The surface that the binder covers on this target, a bacterial HTH lysR-type domain-containing protein, is mostly helical, with small hydrophobic side chains lying among charged ones. The binder is a nanobody of 120 residues, and numbering runs sequentially along each chain. Every structure described here, and every verdict on whether binding rises, falls or holds, comes from computation rather than measurement.

The target sequence is: MEFRQLGYFVAVAEERHFGRAARRLYVTGPSLSQQIQALERDLHVTLFERSPRSVVLTPAGEVLLQHAHVLLARAERARDEVRSVGPL

The starting design is: DVQLVESGGGLVQPGGSLRLSCAASGDVFRIFLMGWYRQAPGKQRELVATIARFGLTEYADSVKGRFTISRDNAKNTVYLQMNSLRPEDTAVYYCNAYAYGATLRVIRYWGQGTLVTVSS

Computed backbone of the complex, before any changes:
Amino acid sequence: MEFRQLGYFVAVAEERHFGRAARRLYVTGPSLSQQIQALERDLHVTLFERSPRSVVLTPAGEVLLQHAHVLLARAERARDEVRSVGPL
Amino acid sequence: DVQLVESGGGLVQPGGSLRLSCAASGDVFRIFLMGWYRQAPGKQRELVATIARFGLTEYADSVKGRFTISRDNAKNTVYLQMNSLRPEDTAVYYCNAYAYGATLRVIRYWGQGTLVTVSS
């Protein structure tokens, strides 16, 4: 599981649409879909339920979203601590 | 853009309590984590507590059991209840928010800081 894959997952969860998420991320729709499928294979779960009209989180997807938020914020905290102590 | 406004700092005796507030405004829908950092004179800024949108909390070891972070999602406001205050808690306390940007970037926002002084 990679931080980039978490970022892709969060974008799809926020947009609730693969095409809009792909456009936001400056990647192709197929490339984004392949990355989400790779993440699902790595975790052995389905993260999204798709229909012609919707993309919604599965229960596993909801769990992952909570963790993804914390992990991404902790990564930024670590970068902040390495770089400087603010305006300080 | 996001703006953070802190309040609640002041002078208090050891063993006392204060409650800090931080109200977020602007593009608050992109905020996924809020929290408090503090900086004492001559020291680096350090984490105090964080709270995720869905309620997951974390605390620095030095404040566990004494400080409580909470969130009012309707008001986009986080609170820090500080009990059993000690002189080493004296610092400028900064509210902080993490929000998603357009390209997977995490953007940090900081408040202006509120001074907490704990002394006899």

Each trial mutates the best design so far, called the reference. This is initially the starting design, which cannot be placed on the target with confidence, so its contacts are unknown.

The first trial changes phenylalanine 32 to tyrosine in CDR1, glutamate 58 to arginine in CDR2 and tyrosine 100 to arginine in CDR3. After these mutations, the binder is predicted to hold the target more loosely than the reference does. Its placement remains uncertain, so contacts offer no explanation, and the mutations are dropped.

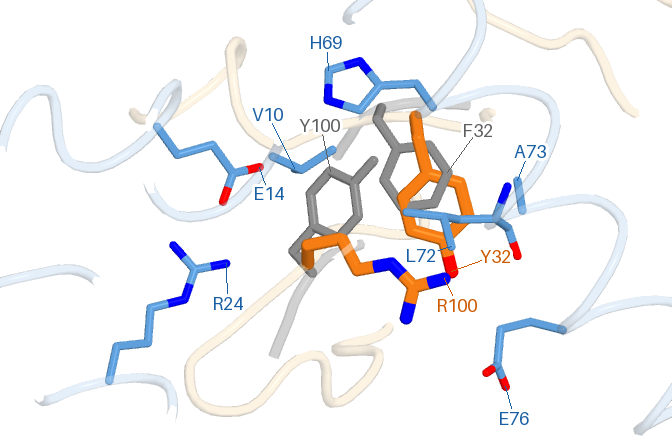
Tyrosine 100 to arginine and phenylalanine 32 to tyrosine near target Glu14, His69 and Ala73, with old side chains gray, new ones orange and target residues blue. The close-ups each come from a single predicted structure, whose polar contacts are dashed; the text goes by what most predictions agree on, which may be fewer bonds.

The second trial changes phenylalanine 29 to serine in CDR1. Versus the reference, the variant is predicted to be about as good a binder. Exchanging the ring for a small polar group yields no reliable placement, and Phe29 stays.

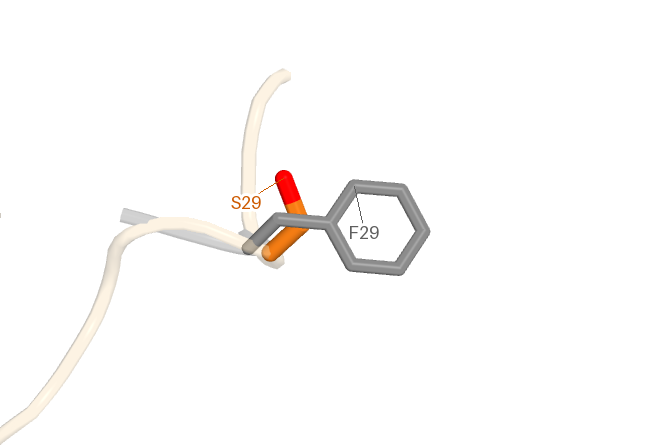
Phenylalanine 29 to serine, with the old binder laid onto the new pose and no target residue near enough to draw.

The third trial combines glutamate 58 to lysine with leucine 104 to glycine in CDR3. The pair is predicted to leave a poorer binder than the reference and is discarded. The charge reversal or the lost hydrophobic side chain could be responsible, but the binding mode is still unresolved.

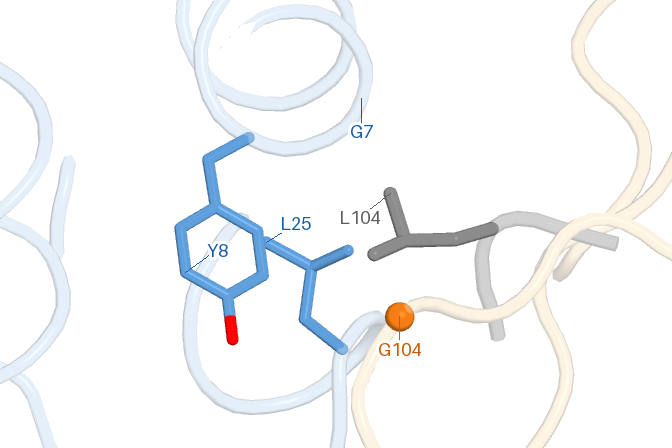
Leucine 104 to glycine beside target Gly7, Tyr8 and Leu25.

The fourth trial changes glutamate 58 to methionine alone. According to the prediction, this variant binds worse than the reference, and Glu58 is kept. Every variant lacking this carboxylate has fared worse, which suggests that the negative charge is useful, although no partner can yet be assigned to it.

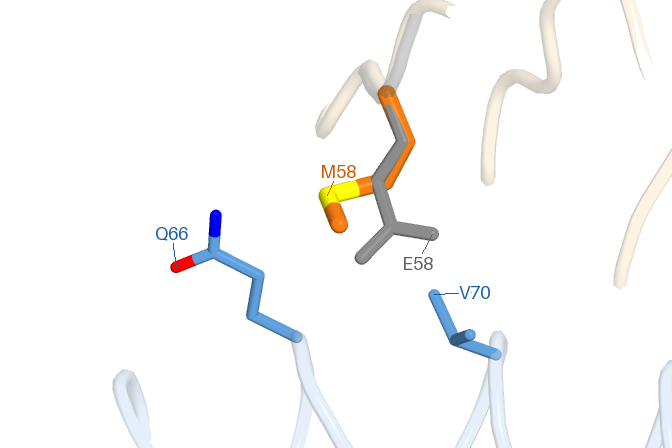
Glutamate 58 to methionine near target Gln66 and Val70, with the old binder laid onto the new pose.

The fifth trial changes alanine 102 to glutamine and valine 106 to arginine, both in CDR3. With these longer, polar side chains, the binder is expected to grip the target more loosely than the reference does. No dependable structure emerges to explain this, and neither is retained.

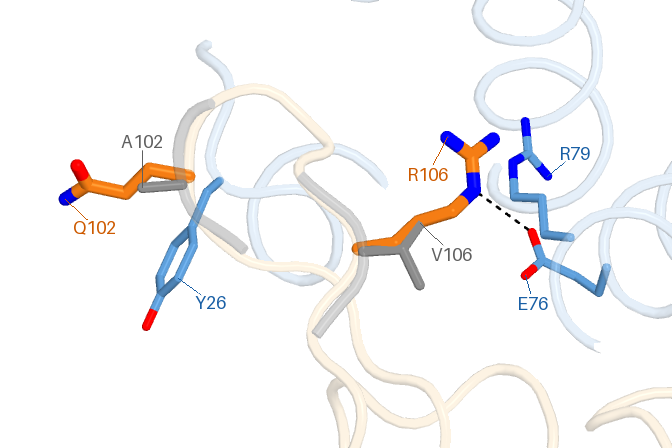
Valine 106 to arginine and alanine 102 to glutamine near target Tyr26, Glu76 and Arg79, with the old binder laid onto the new pose.

The sixth trial changes valine 106 to alanine. Compared with the reference, the variant is computed to be a roughly equal binder, and it is not adopted. With neither design reliably placed, this says little about what the position needs in a formed interface.

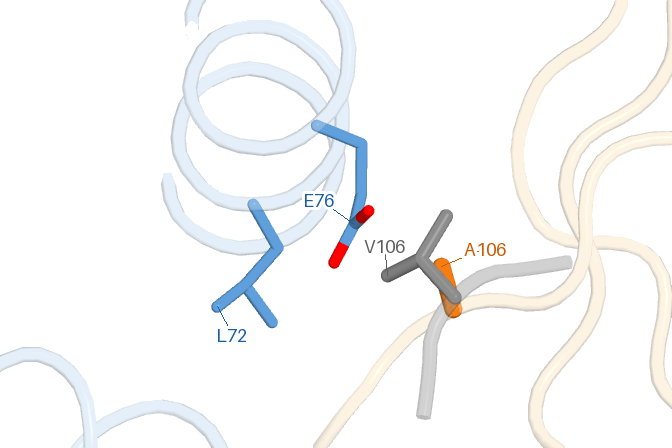
Valine 106 to alanine beside target Leu72 and Glu76.

The seventh trial changes arginine 53 to glutamine and phenylalanine 54 to asparagine in CDR2, along with alanine 102 to tyrosine. Against the reference, the set is predicted to give a poorer binder. The placement is again uncertain, the cause is unclear, and the starting design remains the reference.

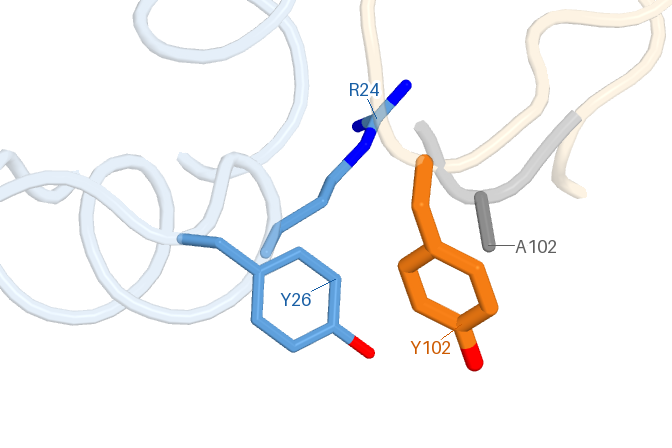
Alanine 102 to tyrosine near target Arg24 and Tyr26.

The eighth trial changes alanine 102 to aspartate, threonine 103 to glycine and valine 106 to isoleucine, all in CDR3. By the prediction, this variant binds far better than the reference, which it replaces. The binder now has a well-defined position. Its Asp102 lies against target Tyr26 and hydrogen bonds to it, Gly103 forms a backbone-to-backbone hydrogen bond with target Arg24, and Ile106 rests on target Leu72 and Glu76. Glycine may let the loop bend into place while isoleucine adds hydrophobic surface, but the credit belongs to the three jointly.

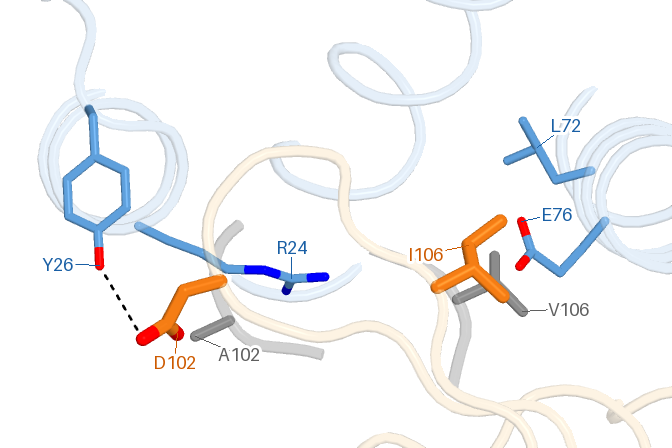
Alanine 102 to aspartate and valine 106 to isoleucine with target Arg24, Tyr26, Leu72 and Glu76.

The ninth trial changes arginine 30 to tryptophan in CDR1 and tyrosine 100 to phenylalanine. Arg30 lies against target Arg24 despite their like charges, while Tyr100 contacts target Val10, Glu14, His69 and Leu72 and hydrogen bonds to His69. After both mutations, the modelled binder holds on far more loosely than the reference, and they are dropped. Trp30 meets target Glu15 and Arg24. Phe100 loses His69 altogether, and binder Arg108 leaves target Glu76. The missing hydroxyl is a plausible cause, though the bulky tryptophan may contribute.

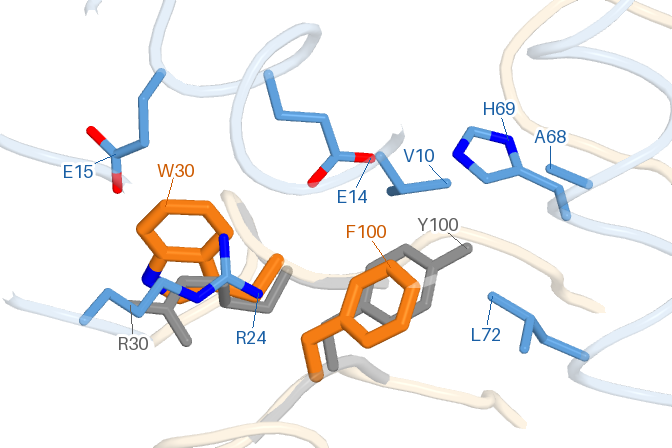
Tyrosine 100 to phenylalanine and arginine 30 to tryptophan among target Val10, Glu14, Glu15, Arg24, His69 and Leu72.

The tenth trial changes tyrosine 98 to glutamine, removing a CDR3 ring that covers target Ala73 and Glu76. Versus the reference, the variant is predicted to be the weaker binder, so Tyr98 stays. Gln98 only grazes those residues, and binder Arg108 no longer rests on target Glu76 and Asp80, although binder Glu58 gains contact with target Arg74. The broad ring probably both covers the helix and supports Arg108.

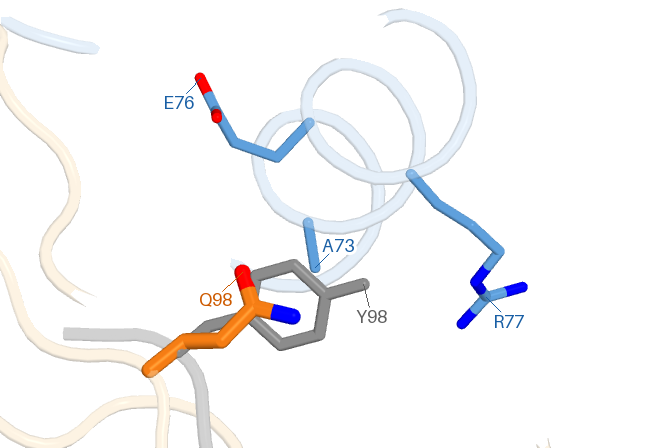
Tyrosine 98 to glutamine beside target Ala73, Glu76 and Arg77.

The eleventh trial changes leucine 33 to isoleucine in CDR1, with phenylalanine 54 to glycine and leucine 56 to glutamate in CDR2. On the target, Leu33 touches Ala73, Phe54 touches Leu65, Gln66 and His69, and Leu56 touches Val70. The set is predicted to leave binding essentially unchanged from the reference and is not carried forward. Ile33 keeps Ala73, Gly54 has no lasting contact, and Glu56 just brushes Val70. The binder also loses the Asp102 hydrogen bond and the packing of Arg108 on target Asp80. These losses do not explain the neutral result, though they hint that this edge of CDR2 is tolerant.

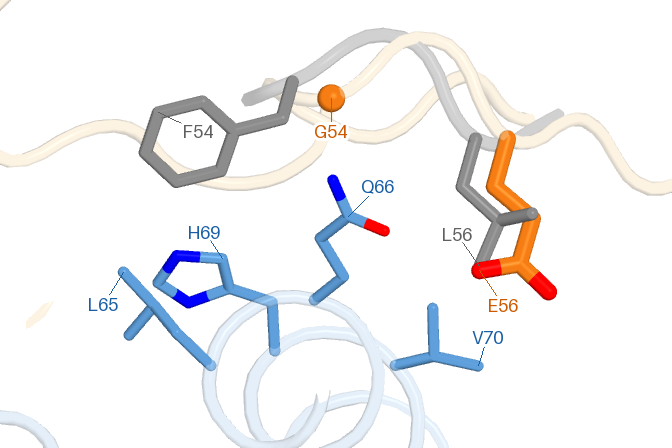
Phenylalanine 54 to glycine and leucine 56 to glutamate near target Leu65, Gln66, His69 and Val70.

The twelfth trial changes phenylalanine 32 to tyrosine, aspartate 102 to asparagine and glycine 103 to aspartate. Phe32 sits on target His69 and Ala73, while Asp102 and Gly103 hydrogen bond to target Tyr26 and Arg24, respectively. According to the prediction, the variant binds far worse than the reference, and it is discarded. It can no longer be placed reliably. The added hydroxyl may crowd the helix, or the altered loop may lose its shape, and the trial cannot separate these possibilities.

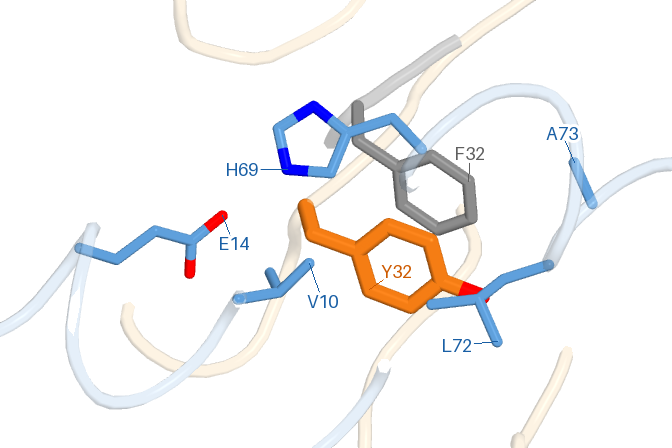
Phenylalanine 32 to tyrosine near target Val10, Glu14, His69, Leu72 and Ala73.

The thirteenth trial changes alanine 52 to leucine and arginine 53 to lysine in CDR2. Ala52 scarcely reaches target Val70, and Arg53 forms a salt bridge with target Glu14. After these mutations, the binder is predicted to hold on more tightly than the reference, and the variant takes its place. Leu52 lies against target His69 and Val70, whereas Lys53 has no persistent partner and binder Phe54 leaves target Gln66. Better filling at position 52 seems to outweigh the lost salt bridge, although the mutations are not tested apart.

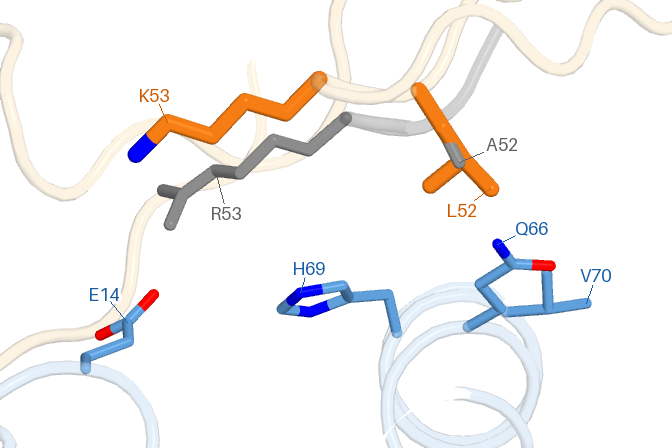
Alanine 52 to leucine and arginine 53 to lysine with target Glu14, Gln66, His69 and Val70.

The fourteenth trial changes isoleucine 106 to phenylalanine, at the contact with target Leu72 and Glu76. Versus the reference, the variant is expected to be by far the weaker binder, and Ile106 is kept. Phe106 touches the same residues, binder Lys53 gains a salt bridge with target Glu14, and binder Arg108 loses its packing on target Asp80. These shifts hardly account for so large a drop, but the rigid ring may fit the space poorly.

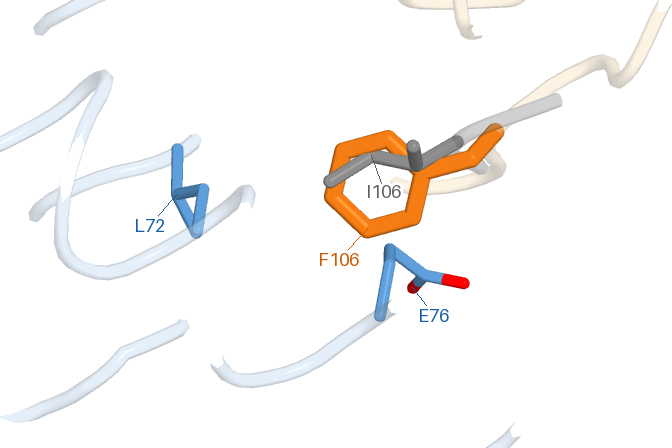
Isoleucine 106 to phenylalanine against target Leu72 and Glu76.

The fifteenth trial changes leucine 52 to phenylalanine, where the binder meets target His69 and Val70. Against the reference, this mutation is predicted to make a better binder, and it is carried forward. Phe52 keeps those contacts and extends to target Ala73, while binder Phe54 regains target Gln66. The progression from alanine through leucine to phenylalanine suggests room here for a broad hydrophobic side chain.

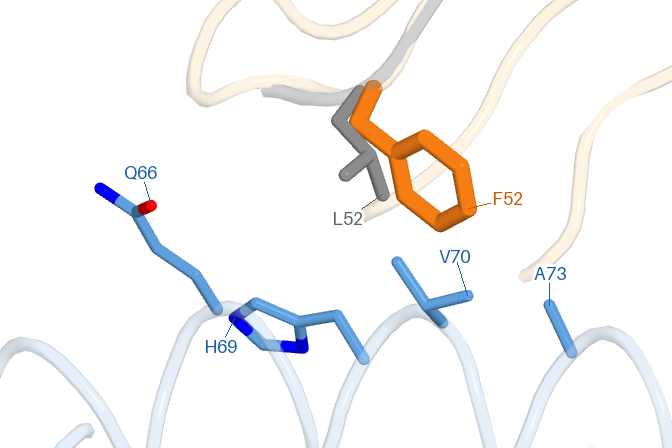
Leucine 52 to phenylalanine beside target Gln66, His69, Val70 and Ala73.

The sixteenth trial changes phenylalanine 32 to glutamine, replacing the ring on target His69 and Ala73. As computed, the variant binds far worse than the reference and is dropped. Gln32 still touches Ala73 and hydrogen bonds to the His69 backbone. Binder Leu33 gains contact with Ala73, and binder Leu47 and Thr50 with target Arg77, but Phe52 loses His69 and Tyr98 loses Ala73. Phe32 probably organizes a cluster of rings that a flexible amide cannot support.

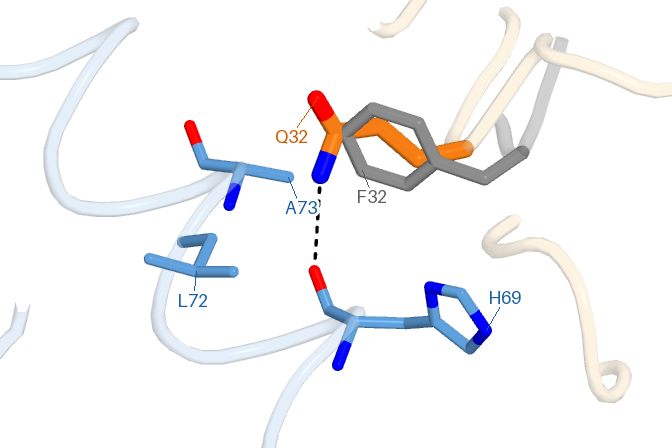
Phenylalanine 32 to glutamine beside target His69, Leu72 and Ala73.

The best design overall comes from the fifteenth trial. It carries Phe52, Lys53, Asp102, Gly103 and Ile106, has a confidently modelled interface, and is predicted to bind far better than the starting design.

Its sequence is: DVQLVESGGGLVQPGGSLRLSCAASGDVFRIFLMGWYRQAPGKQRELVATIFKFGLTEYADSVKGRFTISRDNAKNTVYLQMNSLRPEDTAVYYCNAYAYGDGLRIIRYWGQGTLVTVSS

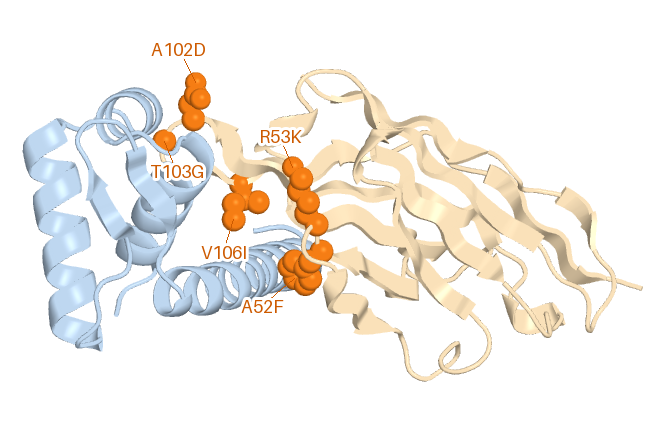
The whole final complex, with the target pale blue, the binder pale orange and side chains that differ from the start as orange spheres.

For this target, the predictions favor aromatic cover over the helix bearing His69, Val70 and Ala73. Single mutations support binder Phe32, Phe52 and Tyr98, and with less certainty Tyr100, whose hydroxyl can bond to target His69. They also favor Asp102, Gly103 and Ile106 as a set, spanning target Tyr26, Arg24 and Leu72. In the final model, binder Leu104 nestles among target Arg4, Gly7, Tyr8 and Leu25. Complementary charges flank the rings, with binder Glu58 forming salt bridges to target Arg74 and Arg77, and binder Arg108 to target Asp80. Positions 53, 54 and 56 appear more forgiving. The predictions argue against replacing the rings at 32 or 98 with glutamine, putting phenylalanine at 106, or removing the negative charge at 58.